# Designing a minibinder for a Chryseobacterium OmpA-like protein

The target is the OmpA-like domain-containing protein of Chryseobacterium ginsenosidimutans.

Target sequence, possibly a single domain: MNVGEASQIASLAKGIDKKDPTLLDKEKWFTIENLYFETDSEKLKPGSEAQLDNIAKLLTAYPTLKLKLGGYTDNTGNEESNKTLSNLRAQSAKLYLMNLGIAADRIEAEGYGSQFPVCAENDTDECKAQNRRIAVRVLSW

Starting binder sequence: SEEAKKIVKQFIANIKERKKLLKSPGISPEFKKYILKNLFKALREFRKMLKDPENRKIAEEVLKEQ

Here is the predicted structure of the unmutated complex.
């Protein structure tokens, strides 16, 4: 949790409440903060699901909302494997939401491998950690 | 009722999505076990839902279309 600032999911929720039309921009993504996976795995680490719980609450509060989950890796390893792992991680997050009762057709999930880094200097552990993420965008409401 | 149709369709769609995920390329054995556990739980809940004759009729209609 960021001290003194709302999370990116909180910003997404505020935008949906205001019906901010810029949220439909295909390049407007929100990182799901503090969501962690086991090493080289699509398995969510226990206790790291808080922001997914918030996303589920958002989907429940806005019954017509549809979201897309994007999975991303750092730039290490084979790109074909990175795309496969990132896709499985996005699907794992989607499955978590489905287990909370969210209809499958309200969530798209796709892996992008090491494409679209948020930290361009992908040579430090800190930068790599930022790029290993799941992000969400609004498809429709 | 239309509400019942929506709920039954969503259950069926979610079960189908779980089955599709089991066939994902690269899926780990541990993740398969996790999906199977959740799928069996979802199927148990679906059977409870089908004790209501209206829900059973709707489910038969939805599955027949597929």
């Amino acid at each position: 949790m960021n001290v003194g600032e709302a999370s990116q999911i909180a910003s997404l929720a505020k935008g949906i409440d205001k019906k901010d039309p810029t949220l439909l921009d295909k390049e407007k993504w929100f990182t799901i903060e503090n969501l962690y996976f086991e090493t080289d795995s699509e398995k969510l680490k226990p206790g790291s699901e808080a922001q997914l719980d918030n996303i589920a609450k958002l989907l429940t509060a806005y019954p017509t909302l549809k979201l897309k989950l994007g999975g991303y890796t750092d730039n290490t390893g084979n790109e074909e494997s990175n795309k496969t792992l990132s896709n499985l991680r996005a699907q794992s997050a989607k499955l978590y939401l489905m287990n909370l009762g969210i209809a499958a057709d309200r969530i798209e999930a796709e892996g992008y491998g090491s494409q679209f880094p948020v930290c361009a200097e992908n040579d430090t552990d800190e930068c790599k950690a930022q790029n290993r993420r799941i992000a969400v965008r609004v498809l429709s409401w | 009722s239309e509400e019942a149709k929506k709920i039954v369709k969503q259950f069926i769609a979610n079960i189908k999505e779980r089955k599709k995920l089991l066939k994902s390329p690269g899926i780990s054995p541990e993740f398969k076990k996790y999906i199977l556990k959740n799928l069996f739980k979802a199927l148990r809940e679906f059977r409870k839902m089908l004790k209501d004759p209206e829900n059973r009729k709707i489910a038969e209609e939805v599955l027949k279309e597929q």

Every structure here is computed, and every effect on binding is a judgment drawn from the predicted interface rather than a measurement.

## Round 1

Q: Would the R18T+F46L+E61Q variant bind better or worse than the starting design?

A: Neither; predicted binding is about the same, so the start remains the running best. The binder's R18 lies against target L95 and M98 and hydrogen-bonds to N99, while the shorter threonine only grazes L95 and M98. Binder positions 46 and 61 have no lasting contact either way. Despite its reach, the arginine appears dispensable.

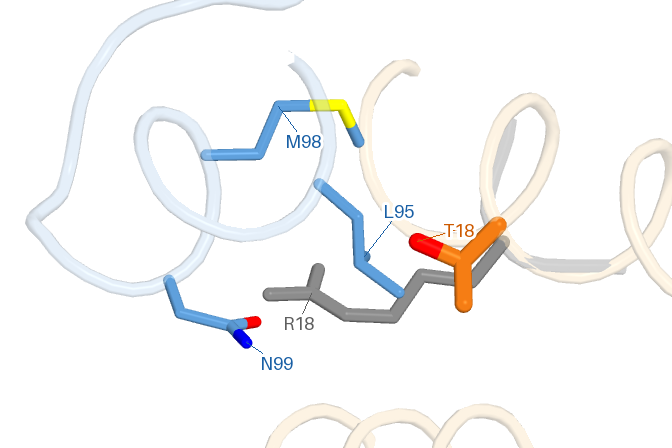
R18T beside target L95, M98 and N99, with the old side chain gray, the new one orange and target residues blue. Here and below, any dashes link polar atoms that lie close in one sampled model; only those that persist from model to model count as bonds in the text.

## Round 2

Q: Is N14I+R18W+S28D an upgrade over the running best?

A: No, it is a large predicted downgrade, with no reliable bound arrangement. The binder's N14 hydrogen-bonds to the backbone of target I102 and A104, which an isoleucine side chain cannot do. Aspartate puts a negative charge where S28 bonded to the acidic target E42, and tryptophan replaces a flexible arginine with a bulky ring. Any of these could contribute.

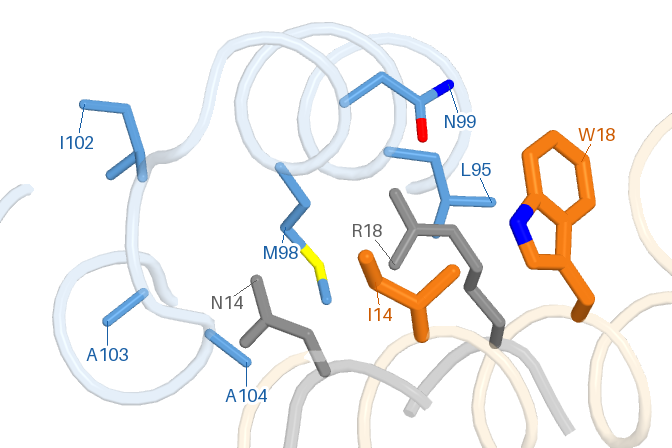
N14I and R18W with target L95, M98, N99, I102, A103 and A104.

## Round 3

Q: Does Q10M+S24M gain or lose affinity?

A: It gains predicted affinity and becomes the running best. Binder position 10 rests on target A103 both before and after. In the binder's loop, S24 only brushes target L88, whereas methionine settles against N87, L88 and Q91. That added nonpolar reach is the likelier explanation, though neither replacement is tested alone.

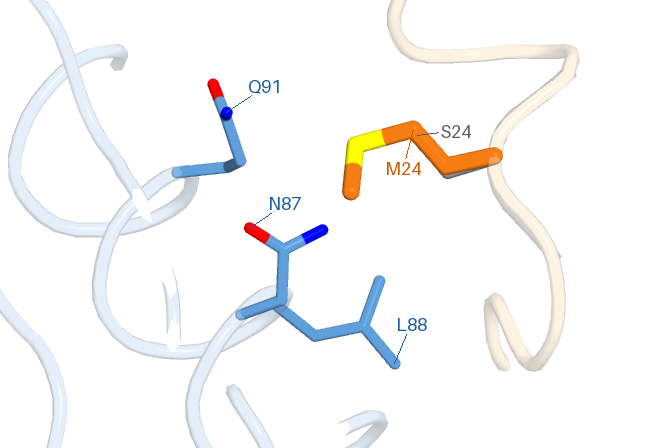
S24M with target N87, L88 and Q91.

## Round 4

Q: Is R18N+E30I likely to strengthen binding?

A: No, it is predicted to weaken binding greatly. Asparagine at binder position 18 loses the hydrogen bond to target N99 and scarcely reaches L95 and M98. Uncharged isoleucine gives up the salt bridge from binder E30 to target K43. Since shortening R18 is tolerated in round 1, suspicion falls on the salt bridge, although asparagine need not behave like threonine.

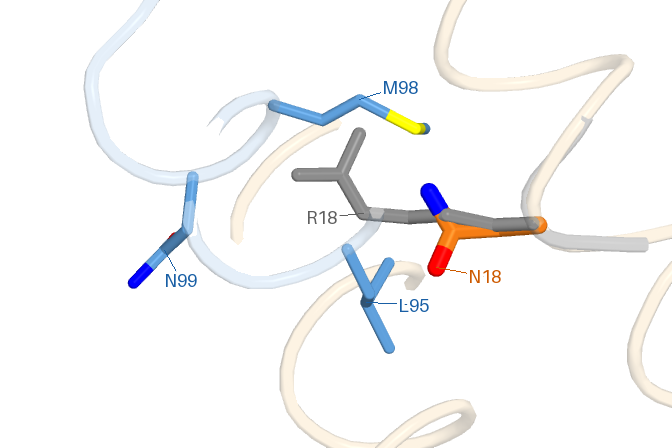
R18N with target L95, M98 and N99.

## Round 5

Q: If N14F+E17I+N38Q were made, would it lose grip on the target?

A: Yes, its modelled grip loosens sharply, and its placement becomes uncertain. Phenylalanine lacks the amide with which N14 can bond to the target backbone, and isoleucine lacks the charge that pairs binder E17 with target K94. Binder N38 has only a glancing contact with target N99 to lose, so the other changes seem likelier causes.

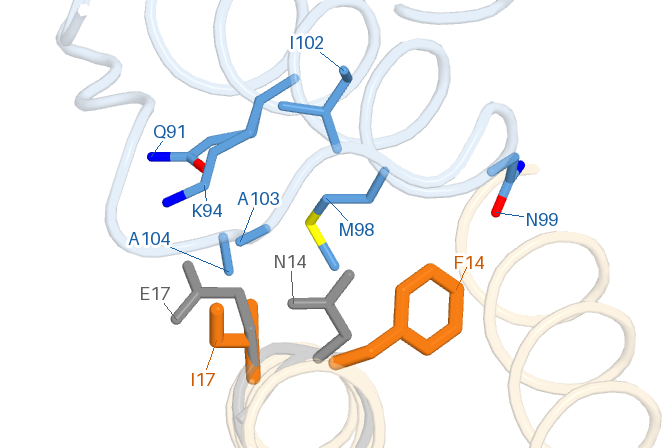
N14F and E17I, overlaid on the earlier pose, with target Q91, K94, M98, N99, I102, A103 and A104.

## Round 6

Q: Would you call N14M+I27A+Y34L a stronger or weaker binder?

A: Much weaker, by prediction, with no trustworthy complex to inspect. The amide of N14 goes again. Leucine removes the ring and hydroxyl of binder Y34, which leans on target L95 and bonds to N99, while alanine trims a binder loop residue that only skims target E42 and L88. Lost hydrogen bonding is a plausible reason.

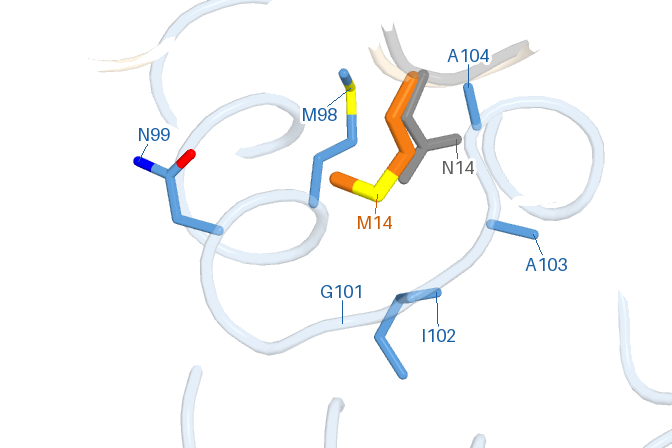
N14M, overlaid on the earlier pose, with target M98, N99, G101, I102, A103 and A104.

## Round 7

Q: Suppose you order L21I+F31G. Should it bind better or worse than the running best?

A: Far worse; computed binding drops steeply. Binder L21 touches target Q91 and L95, but isoleucine, branching nearer its backbone, keeps only Q91. Binder F31 covers target E42, S92 and L95, while glycine hardly meets even E42. Binder I27 picks up target L88, but that apparently cannot offset the lost packing around hydrophobic L95.

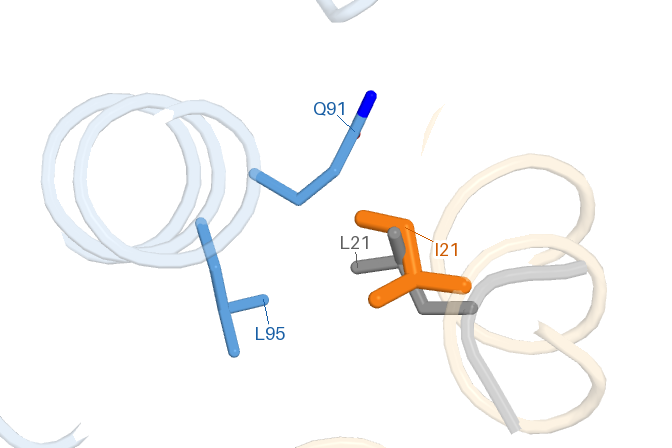
L21I with target Q91 and L95.

## Round 8

Q: Is Y34W+N38S an upgrade for binding?

A: Yes, it is a predicted upgrade and the new running best. Tryptophan gives up the tyrosine's hydrogen bond to target N99, but its larger ring spans S92, L95 and Y96. Serine at binder position 38 bonds to target N99, which asparagine only grazed, and binder I35 now meets target L95. The replacements may be complementary, one widening the packing while the other supplies the hydrogen bond.

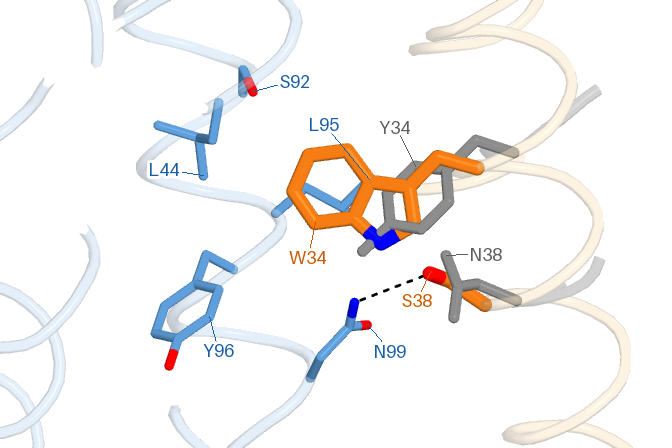
Y34W and N38S with target L44, S92, L95, Y96 and N99.

## Round 9

Q: Can you tell whether R18T+S38R gains or loses affinity?

A: It loses a great deal of predicted affinity. Both binder positions stop hydrogen-bonding to target N99: T18 rests on target L95, and R38 simply lies against L95 and N99. Elsewhere, binder N14 loses packing against target A103 and A104, and binder F31 leaves target L95, although binder M10 gains target G101. Given round 1, the bulky R38 or the joint loss of hydrogen bonds is a likelier cause than threonine alone.

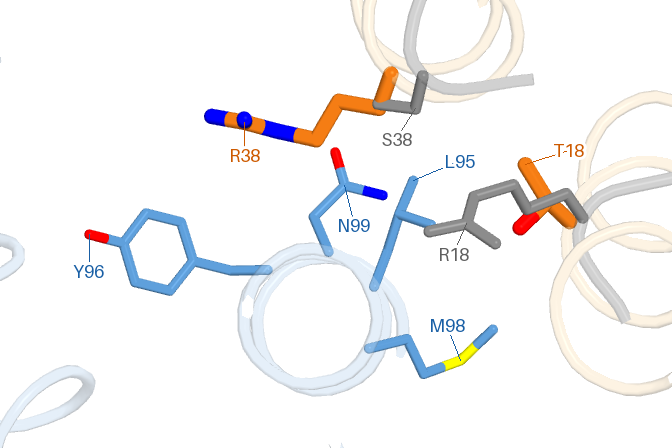
R18T and S38R with target L95, Y96, M98 and N99.

## Round 10

Q: Is K5R+L21M likely to strengthen binding?

A: Yes, the prediction improves, and both replacements enter the running best. Binder position 5 makes no stable contact with either side chain. Methionine at position 21 keeps target L95 and trades Q91 for K94. Its flexible, unbranched chain may fit well along the lysine's hydrocarbon stem, though its effect is not isolated.

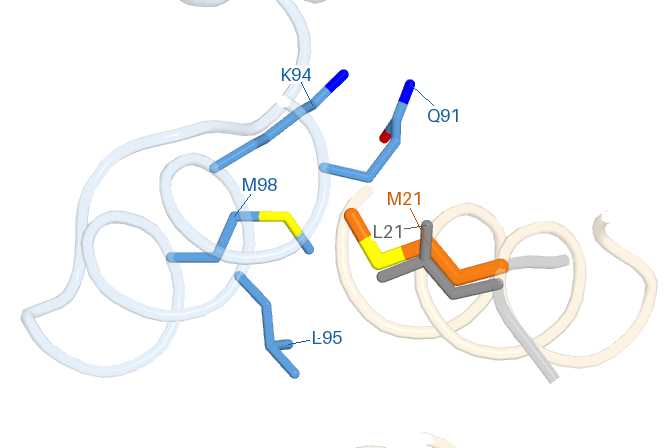
L21M with target Q91, K94, L95 and M98.

## Round 11

Q: Would P25L+F31L+I35N lose grip on the target?

A: Yes, its predicted grip is far looser, and no dependable pose emerges. In the running best, F31 spreads across target E42, L88, Q91, S92 and L95, an area leucine may struggle to cover. Asparagine puts a polar group where binder I35 meets target L95. Binder P25 only skims target T84 and L88, but losing proline could also relax the loop.

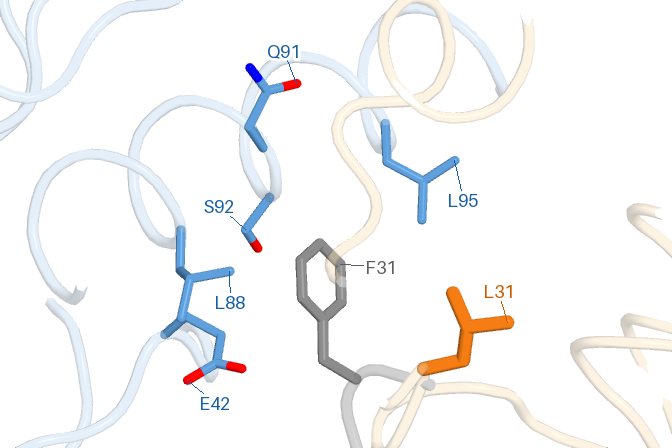
F31L, overlaid on the earlier pose, with target E42, L88, Q91, S92 and L95.

## Round 12

Q: If N14L+M24I+S28Y were made, would the binder be stronger or weaker?

A: It is expected to be much weaker, and it cannot be placed with confidence. Leucine is near asparagine in size, but its side chain cannot bond to the target backbone. Isoleucine has less reach than binder M24 toward target L88 and Q91, and tyrosine may crowd the spot where binder S28 bonds to target E42. These effects cannot be separated.

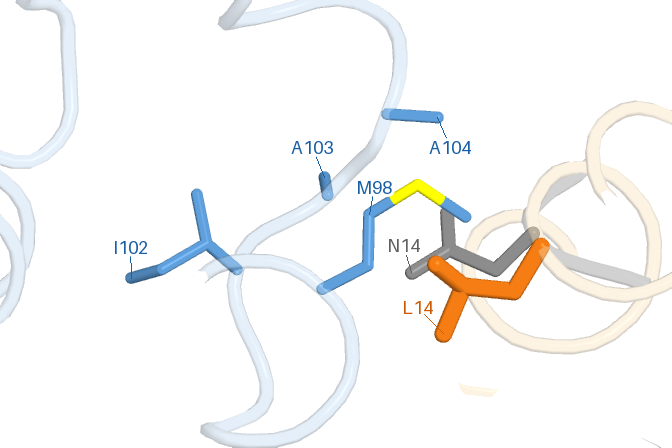
N14L, overlaid on the earlier pose, with target M98, I102, A103 and A104.

## Round 13

Q: Does W34S+S38F bind better or worse than the running best?

A: Worse; modelled binding drops. Serine reduces the tryptophan's broad contact to a light touch on target L95, and phenylalanine presses on target N99 without a hydrogen bond. Binder R18 and I35 also lose target L95, and binder F31 loses target L88. An aromatic ring one helical turn along seems no substitute for W34.

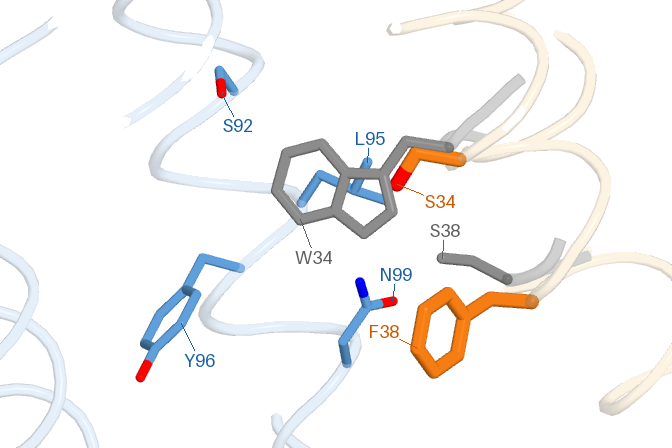
W34S and S38F with target S92, L95, Y96 and N99.

## Round 14

Q: Is K23R+L43Q an upgrade over the running best?

A: No, it is a predicted sideways move and is not kept. Neither binder position holds a lasting contact with the target before or after, which fits the unchanged outcome.

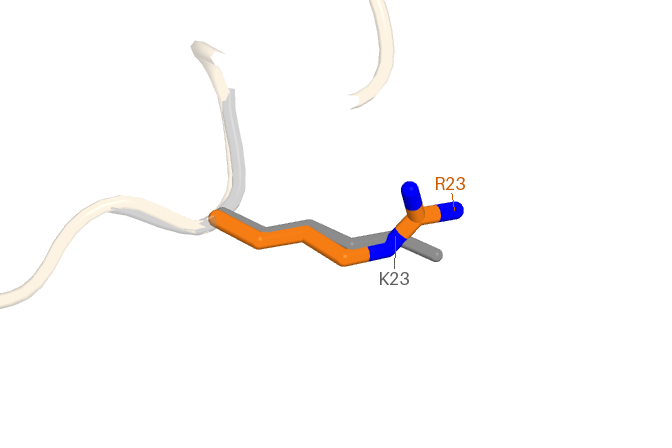
K23R, with no target residue near enough to draw.

## Round 15

Q: Does V8I+R18T+A42F gain or lose affinity?

A: It gains computed affinity and becomes the running best. Binder A42 has no stable contact, but phenylalanine reaches target M98 and N99. Threonine again drops R18's bond to target N99 and only brushes L95 and M98, while binder K41 now hydrogen-bonds to that asparagine's side chain and backbone. Binder position 8 stays out of the interface.

The new contacts plausibly outweigh the losses, which include packing of binder N14 against target A103 and A104, and of binder F31 against target L88. No single replacement can take the credit.

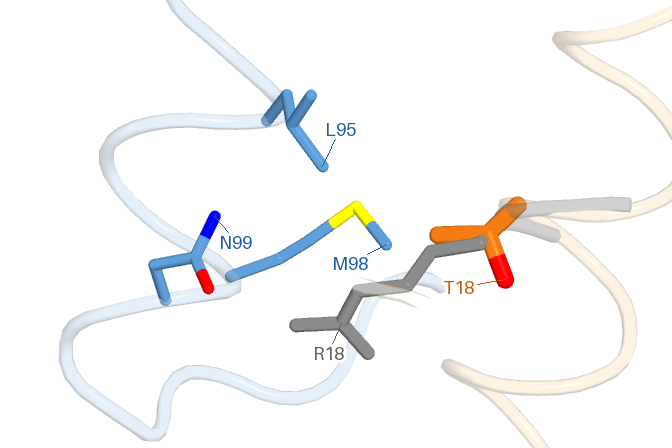
R18T with target L95, M98 and N99.

## Round 16

Q: Is N14I+E30D+S38V likely to strengthen binding?

A: No, it weakens predicted binding. Isoleucine touches target G101 but loses M98 and the backbone bonds to I102 and A104. Aspartate keeps the charge of E30 yet loses the salt bridge to target K43, perhaps because it is shorter. Valine contacts target L95 and N99 without serine's hydrogen bond. Binder M21 gains target Q91 and binder F31 regains target L95, but this packing apparently cannot repay the polar losses.

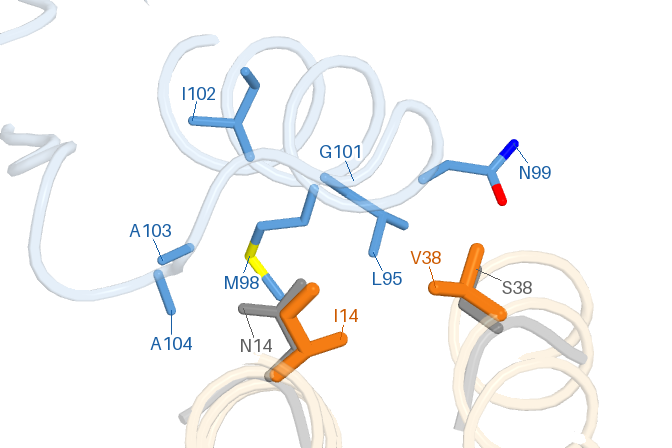
N14I and S38V with target L95, M98, N99, G101, I102, A103 and A104.

## What the target wants

The overall best comes from round 15 and carries K5R+V8I+Q10M+R18T+L21M+S24M+Y34W+N38S+A42F. It is predicted to bind far better than the start, with a confidently modelled interface.

Final sequence: SEEARKIIKMFIANIKETKKMLKMPGISPEFKKWILKSLFKFLREFRKMLKDPENRKIAEEVLKEQ

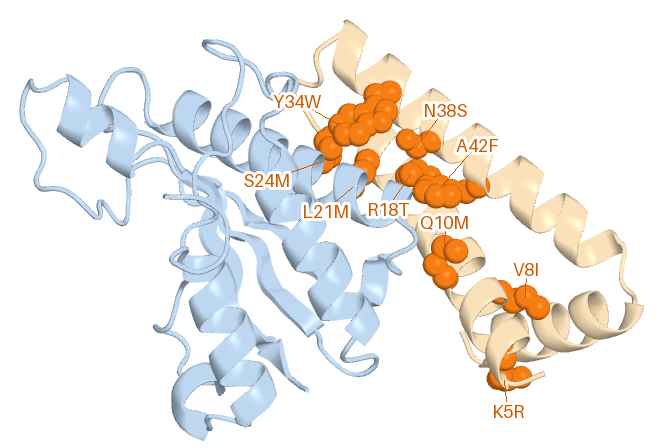
The final complex, with the target pale blue, the binder pale orange and side chains that differ from the start as orange spheres.

The predictions favor broad nonpolar coverage of the target helix from L88 to N99. On the binder, that means flexible methionines at 21 and 24, aromatic rings at 31, 34 and 42, and hydrophobic I35, with M10 resting farther along on target A103.

They also favor well-matched polar partners around that patch: binder N14 for the target backbone at I102 and A104, binder glutamates 17 and 30 for target K94 and K43, binder S28 for target E42, and binder S38 and K41 for target N99. Binder position 18 can be threonine, apparently provided another residue bonds to that asparagine.

Although the replacements are always judged in combination, the predictions argue against hydrophobic residues at binder position 14, removing or shortening the salt-bridging glutamates, shrinking the rings at 31 and 34, and trading the small, hydrogen-bonding S38 for a bulkier side chain.